# Nanobody mutants against an Exiguobacterium NUDIX hydrolase

Target, a NUDIX hydrolase from Exiguobacterium: MKMDIKFTVGQQRFNHRAAAVIIKDGHLLIHRNVRDEFWALPGGRIQLMENGEAAIVREIKEELGLKAEVTRFLSVHENFFTYEDVSFHEVGFYYEVTILGDMAVTTEEFFGVEGEELIYRYVPIEQLETVKLYPEKLMKMIQCGEWSPLFSNEE

Starting nanobody, numbered sequentially along the chain: QVQLQESGGGLVQPGGSLRLSCAASGRILSILSASWFRQAPGKEREFVAVAFWGSDNAFYADSVQGRFTVSRDDAKNTVYLQMNSLKPEDTAVYYCAINVRITEDTAKAYWGQGTQVTVSS

Structure prediction before any mutation:
């Protein structure tokens, strides 16, 4: 009986999510829905009574078919945004994650193992400004290696 | 070592059909997914279609939905892209890409060399 921590009231939605910062050979793993023009970190919704570390390990296994280990907690992001005419209130936990085993690094796009429309790639850290990665403040934190909570100010 | 051989491209009139093939050879431990991308002159490479071995699901870019169909022949380790109702906008070099499990914990994408499709009015 697994239930995602999410709910909807009218056109407003809450999500609680975990996201992974995966860096290998100086490259950051990012993903997007093939229908979107922007990138984000791999991750997914946290389930009720599931902690964030367990959630991100589960999501990486589901999406990529690979074992993963959380090496540390990095940040929390409270984010308010609109997507497809729905107003989202999202609280996301960000973890430093290592893929166990040898995952090949490629700058070409590839799909995972789950039957979803998610496409992945690695991007050199020094070239992150060449992609549209959300949240935008995340780019500098990844490049500098200095982490702090991220809070969106909404109207 | 995995090698991909693409074939089936060529010149076709608008409204016509082509079937592209992507045959994989070499040491294939497990194929996870196979996809088609295309690149028109002066444009970025874009997603066309993907098929997943485990779930038997397939997904298509909006621009080709309803006109293109992905299929496969597991006995031949071959993926096909059936392209119908072709338009001049479909003119591009088409690439197949296969996500392959190399070890229990390692996956890698392999790309073909590309095949030209030209739809000429």
């Amino acid at each position: 009986m697994k239930m995602d921590i999410k709910f909807t009231v009218g056109q407003q939605r809450f999500n609680h999510r975990a996201a992974a910062v995966i860096i290998k050979d100086g490259h950051l793993l990012i993903h997007r829905n093939v229908r979107d023009e922007f990138w984000a970190l791999p991750g997914g919704r946290i389930q009720l009574m599931e902690n964030g570390e367990a959630a991100i390990v589960r999501e990486i296994k589901e999406e990529l078919g690979l074992k993963a280990e959380v090496t540390r907690f990095l940040s929390v992001h409270e984010n308010f945004f609109t997507y497809e005419d729905v107003s989202f209130h999202e609280v996301g936990f960000y973890y430093e994650v290592t893929i166990l085993g040898d995952m090949a690094v490629t700058t070409e796009e590839f799909f995972g193992v789950e039957g979803e429309e998610l496409i992945y790639r690695y991007v050199p850290i020094e070239q992150l400004e060449t992609v549209k990665l959300y949240p935008e403040k995340l780019m500098k934190m990844i490049q500098c290696g200095e982490w702090s909570p991220l809070f969106s100010n909404e109207e | 070592q995995v090698q991909l051989q693409e074939s089936g491209g060529g010149l076709v009139q608008p409204g016509g059909s082509l079937r592209l093939s992507c045959a994989a050879s070499g040491r294939i431990l497990s194929i996870l997914s196979a996809s088609w991308f295309r690149q028109a002159p002066g444009k970025e490479r874009e997603f066309v279609a993907v098929a997943f071995w485990g779930s038997d699901n397939a997904f298509y870019a909006d621009s080709v939905q309803g006109r293109f169909t992905v299929s496969r022949d597991d006995a031949k380790n071959t993926v096909y892209l059936q392209m119908n109702s072709l338009k001049p906008e479909d003119t591009a070099v088409y690439y197949c890409a296969i996500n392959v499990r190399i070890t229990e914990d390692t996956a890698k994408a392999y790309w073909g060399q590309g095949t030209q499709v030209t739809v000429s009015s």

All structures and mutation effects here are computed predictions, not measurements.

## 1. A107I/K108R

The modelled interaction gets much stronger with A107I/K108R in CDR3. Alanine 107 only grazes the target, whereas isoleucine rests against target G65 and L66 and makes a backbone-to-backbone hydrogen bond with D102. Arginine 108 keeps the lysine's contact with target A104 and adds a salt bridge and a hydrogen bond to D102. Added nonpolar contact and charge pairing could both contribute. This mutant becomes the parent sequence.

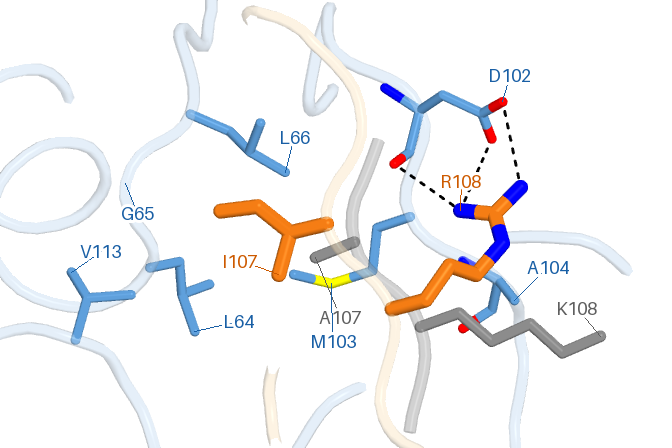
A107I/K108R near target G65, L66, D102 and A104, with old side chains in gray, new ones in orange and target residues in blue. Throughout, dashed lines are the polar contacts of just the one model drawn; the text goes by what most predictions agree on, which may be fewer bonds.

## 2. S35M/F59H

S35M/F59H is predicted to bind far worse than the parent sequence. In CDR1, methionine 35 reaches target F110 as well as F111, but binder F37 loses touch with F111, possibly through crowding. In CDR2, histidine 59 trades the phenylalanine's broad contact along target G115–E117 for hydrogen bonds to G115 and E117, still lying against the latter. Neither mutation is kept.

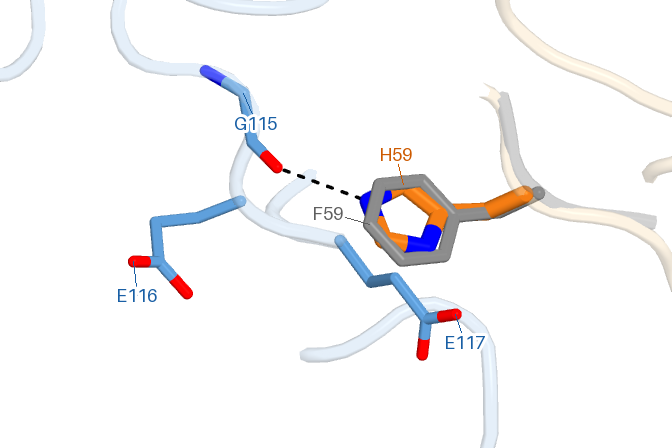
F59H beside target G115, E116 and E117.

## 3. F52L/R108Y

F52L/R108Y scores far below the parent sequence. The CDR2 ring of F52 lies against target F111, G115 and E116, while leucine only brushes that loop, and binder N57 and F59 lose their contacts with G115. Tyrosine 108 hydrogen-bonds to target D102 but has no charge for a salt bridge. Both sites appear to loosen, and the parent stays.

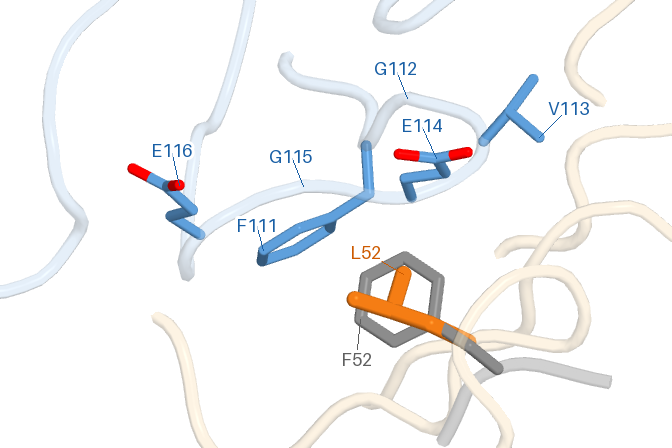
F52L against the target stretch from F111 to E116.

## 4. S55N/A109V

By the model, S55N/A109V is more likely to bind than the parent sequence. Serine 55 in CDR2 hardly reaches target G115, but the longer asparagine hydrogen-bonds to the backbone of E114. Valine 109 in CDR3 meets target F110 as alanine did, with more nonpolar surface to offer, and binder F52 gains contact with target V113. The gain cannot be assigned to either mutation alone, and both enter the parent.

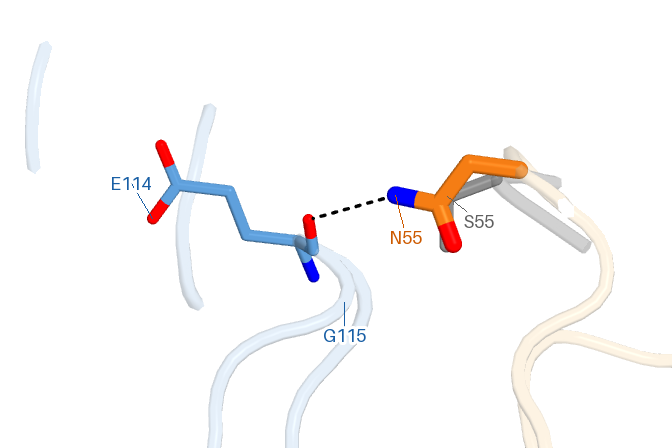
S55N next to target E114 and G115.

## 5. L32M/F59S

L32M/F59S scores about level with the parent sequence. Methionine 32 in CDR1 takes over the leucine's contact with target V113, while serine 59 retains only E117 of the target's G115–E117 stretch. Binder I107 shifts from target G65 toward M103, and binder F37 and F52 lose F111 and V113 respectively. The ring at 59 therefore seems dispensable in this combination, but the parent is unchanged.

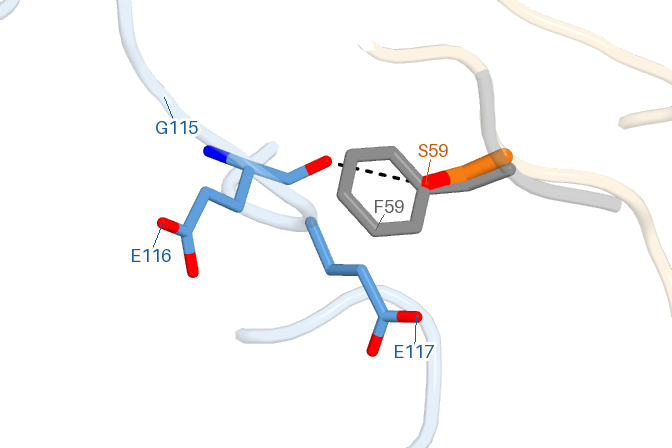
F59S with target G115, E116 and E117.

## 6. F52M/R101N

With F52M/R101N, the modelled interaction gets much weaker. Methionine 52 holds target F111 but gives up V113, G115 and E116, and binder N55 and N57 lose their hydrogen bonds to that loop's backbone. In CDR3, asparagine 101 removes a positive charge near target K61, but also the arginine's hydrogen bond to the G65 backbone, and finds no lasting partner. These losses probably outweigh any relief of repulsion. The mutant is dropped.

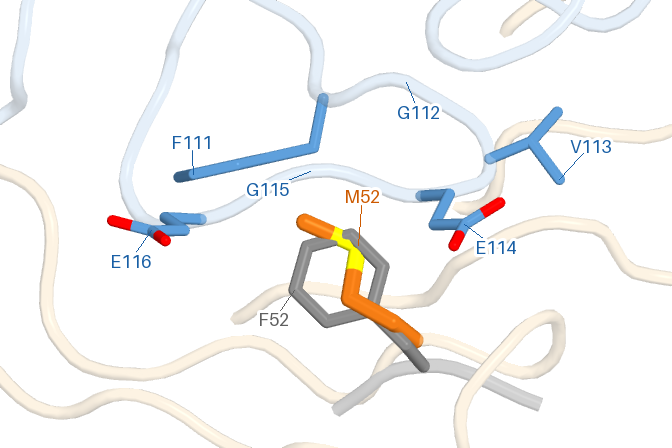
F52M facing target F111 through E116.

## 7. S30E/R108K

S30E/R108K is far less likely to bind, by the model, which cannot place it reliably on the target. Serine 30 in CDR1 has no stable contact to lose, although glutamate adds negative charge to a binder facing an acidic surface. Lysine 108 replaces the arginine that grips target D102. The contacts do not explain so large a drop, and the parent sequence stands.

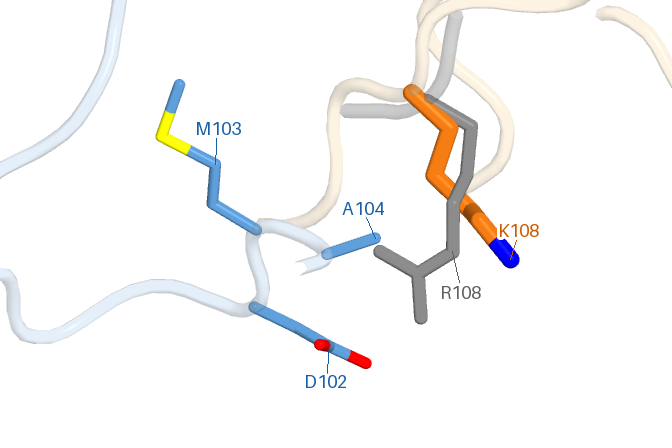
R108K near target D102, M103 and A104, with the mutant laid onto the parent's pose.

## 8. V50W/I107K

Predicted binding is far worse for V50W/I107K, and no dependable complex emerges. In the parent sequence, V50 of CDR2 sits against target F111, where tryptophan may be too bulky. Binder I107 lies against target G65 and L66, a contact that probably suits a nonpolar side chain better than a charged one. Both mutations are discarded.

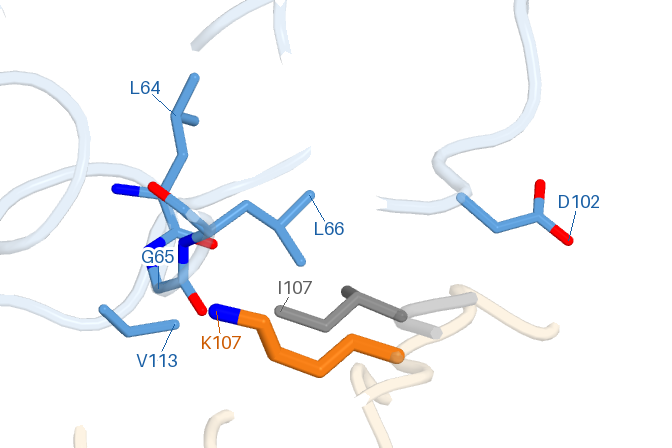
I107K near target G65, L66 and D102, superimposed on the parent's pose.

## 9. S33N/N99Q

The mutant S33N/N99Q scores above the parent sequence. Asparagine 33 in CDR1 hydrogen-bonds to the backbone of target G112, and glutamine 99 in CDR3 to that of F111, just as their predecessors do. Meanwhile binder F52, N57 and R108 lose packing against target V113, G115 and A104 respectively. The contacts do not account for the gain, though longer side chains might make the same bonds with better geometry. Both mutations join the parent.

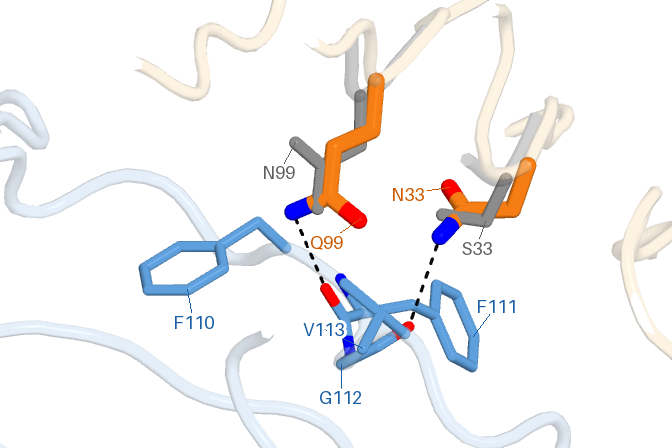
S33N/N99Q along target F110, F111, G112 and V113.

## 10. V50K/N57T

V50K/N57T scores far below the parent sequence, with no trustworthy binding pose. Lysine 50 would put a long, charged side chain where valine meets the ring of target F111. Threonine 57, also in CDR2, removes the amide of a residue that hydrogen-bonds to the target's G115 backbone. Either could be responsible, and neither is retained.

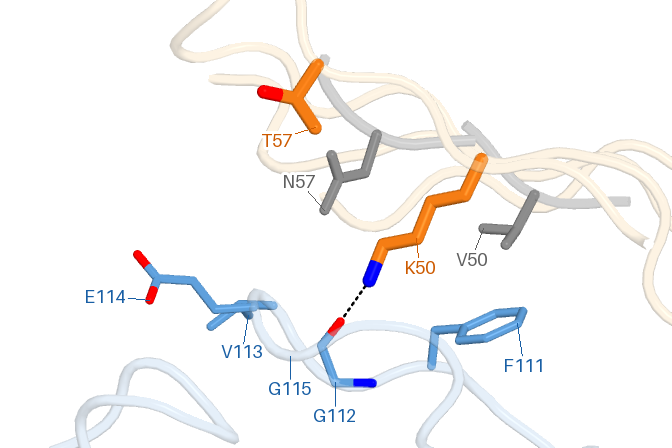
V50K/N57T with target F111 through G115.

## 11. F52H/F59K

The modelled interaction is much weaker for F52H/F59K. Histidine 52 keeps target G115 but loses F111. Lysine 59 touches only target E117, giving up E116, and forms no salt bridge despite these acidic neighbours. Binder F37 also loses target I119, and binder N57 its bond to G115. Replacing both phenylalanines seems to loosen the hold on this loop, and the parent sequence remains.

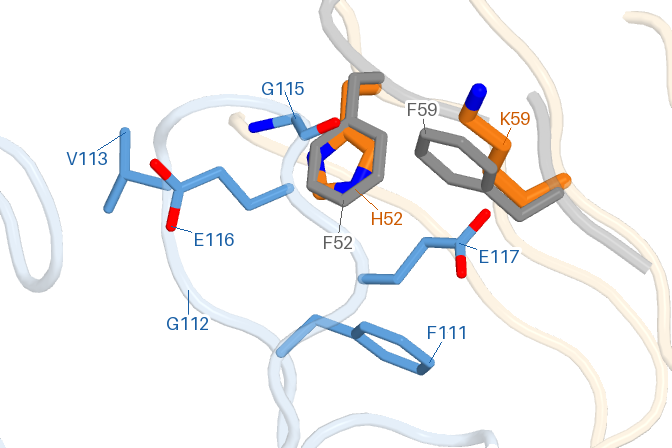
F52H/F59K near target F111, G115, E116 and E117.

## 12. N33S/R108K

N33S/R108K, which restores two starting residues, is predicted to bind worse than the parent sequence. Serine 33 here makes no persistent contact, so the hydrogen bond to target G112 disappears. Lysine 108 keeps the positive charge yet scarcely touches target D102, and binder I107 loses its backbone bond to D102 too. The drop may reflect these losses together. The reversions are not kept.

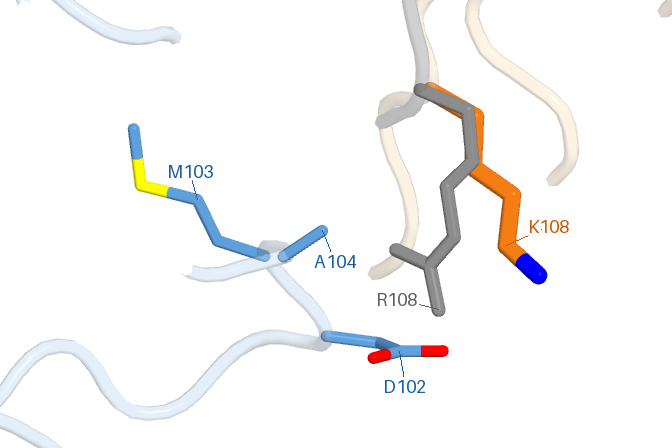
R108K beside target D102, M103 and A104.

## 13. V50D/F59R

The model rates V50D/F59R far less likely to bind and gives it no reliable placement. Aspartate 50 would press a negative charge against target F111, probably at a cost in lost hydration. Arginine 59 could in principle pair with target E116 or E117, which the phenylalanine lies against, but there is no sign of a benefit. The parent sequence is retained.

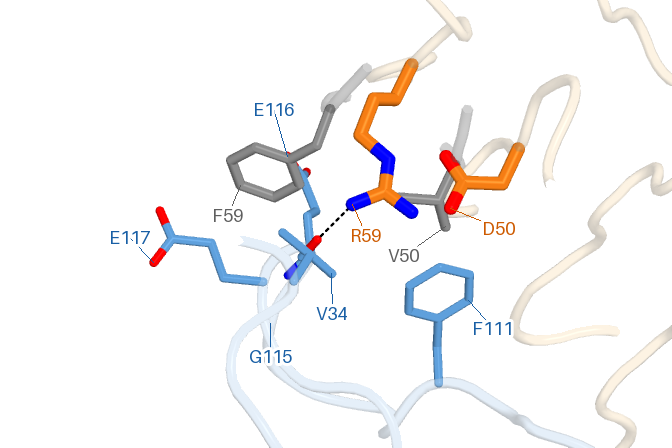
V50D/F59R with target V34, F111, E116 and E117.

## 14. S35N/R108Y

S35N/R108Y scores below the parent sequence. Asparagine 35 touches target F111 as serine does. Tyrosine 108 spreads over target D102, M103 and A104 and hydrogen-bonds to D102, but the salt bridge is gone. The wider contact may not make up for the lost charge, or position 35 may tolerate a larger side chain poorly. Neither mutation carries forward.

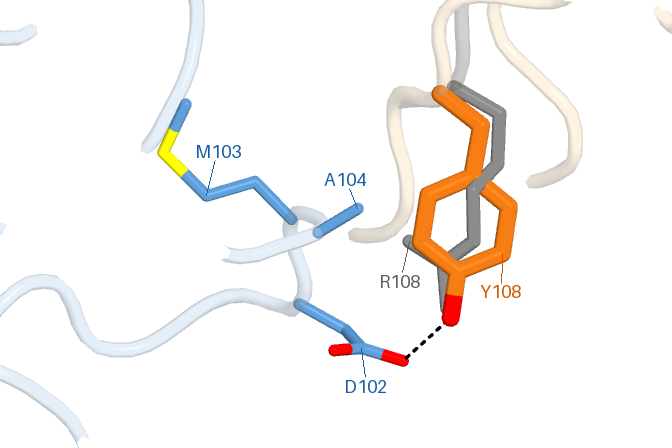
R108Y over target D102, M103 and A104.

## 15. N33L/F59G

For N33L/F59G, predicted binding is far worse than for the parent sequence. Leucine 33 nestles against target F111 and V113, but its side chain cannot hydrogen-bond to G112. Glycine 59 leaves only a faint contact with target E117, and binder F37 loses target I119. Since mutant 5 tolerates serine at 59, the lost ring alone is an unlikely explanation; the missing hydrogen bond or glycine's flexibility may matter. The parent stays.

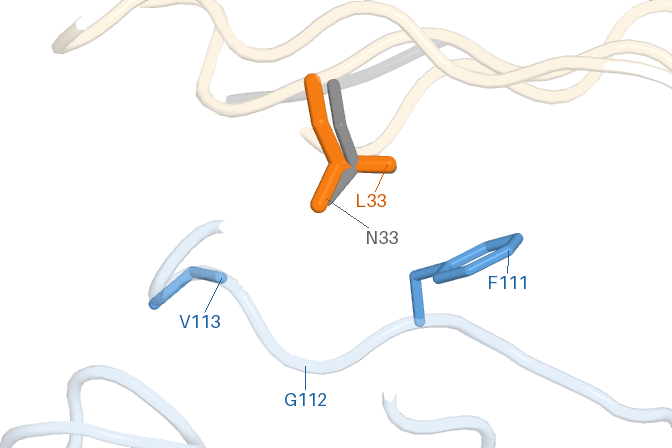
N33L next to target F111, G112 and V113.

## 16. F52H/R108K

F52H/R108K is predicted to bind about as well as the parent sequence. This time histidine 52 keeps both target F111 and G115 and adds a hydrogen bond to the E116 backbone, while binder N55 gains contact with G115. Lysine 108 again only skims target D102. The CDR2 gains may offset that loss, and the contrast with mutant 11 suggests that histidine's fit depends on its neighbours. The parent is not replaced.

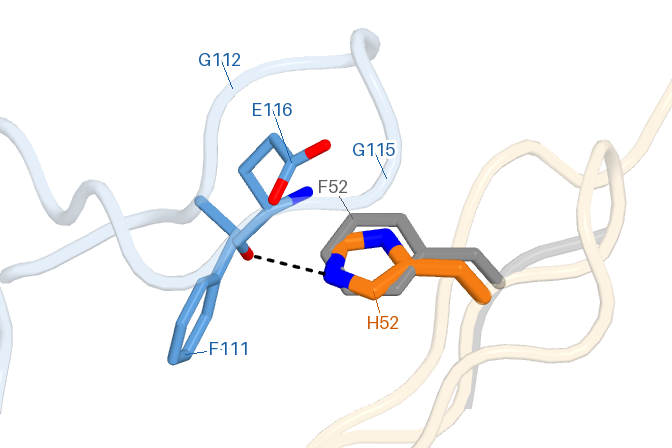
F52H among target F111, G112, G115 and E116.

## 17. V50P/F52S

V50P/F52S makes the modelled interaction much weaker. Proline 50 still touches target F111, but lacks a backbone NH and may distort its strand. Serine 52 hydrogen-bonds to the target's G115 backbone while abandoning F111. Binder N57 loses its own bond to G115, and binder F37 loses target I119. The parent sequence stays as it is.

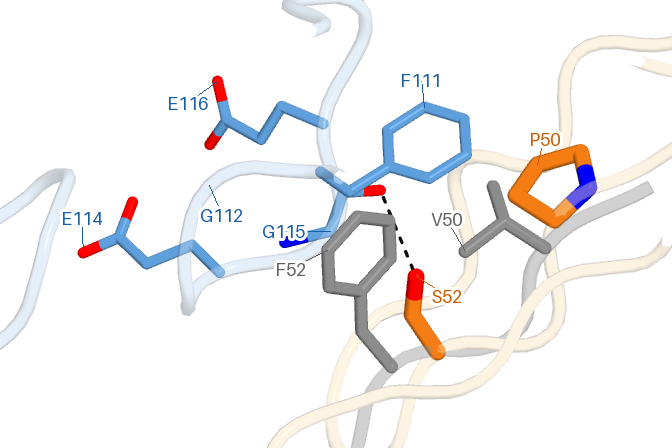
V50P/F52S near target F111, G115 and E116.

## The best design

Mutant 9 is the best overall, carrying S33N/S55N/N99Q/A107I/K108R/A109V. It is predicted to bind far better than the starting nanobody, and its interface is modelled with confidence.

Final sequence: QVQLQESGGGLVQPGGSLRLSCAASGRILSILNASWFRQAPGKEREFVAVAFWGNDNAFYADSVQGRFTVSRDDAKNTVYLQMNSLKPEDTAVYYCAIQVRITEDTIRVYWGQGTQVTVSS

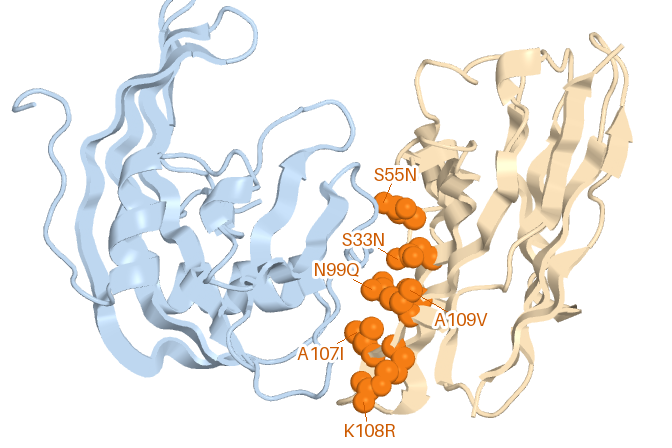
The final complex, with the target in pale blue, the binder in pale orange and side chains that differ from the start as orange spheres.

## What this target wants

The predictions favor a binder that surrounds target F111 and hydrogen-bonds along the adjoining backbone, though paired mutations make each single-position preference an inference. Binder S35, F47, V50 and F52 contact F111. Position 50 appears to need a compact nonpolar residue, as every mutant with tryptophan, lysine, aspartate or proline there scores far lower. Position 52 favors a ring: histidine can stand in for phenylalanine in one combination, while leucine, methionine and serine occur only in much weaker models. Small serine is the best-supported choice at 35.

Amide side chains suit the exposed loop backbone, with binder Q99, N33, N55 and N57 bonding to target F111, G112, E114 and G115 respectively. Binder F59 covers target E116 and E117, and although serine is tolerated there in one mutant, no replacement accompanies a gain.

In CDR3, the predictions favor nonpolar I107 against target G65 and L66, R101 reaching the G65 backbone, and R108 pairing with D102. Lysine at 108 pairs poorly, though one mutant tolerates it. The framework, never mutated here, supplies salt bridges from binder R45 to target E108 and binder D62 to target R35, with binder F37 against target E109 and I119.

The changes to avoid, by the model, are bulk or charge at binder position 50, loss of the ring at 52, and swaps that give up hydrogen bonds to the target backbone. Positive charge at 59 shows no predicted benefit, however acidic the neighbouring target loop looks.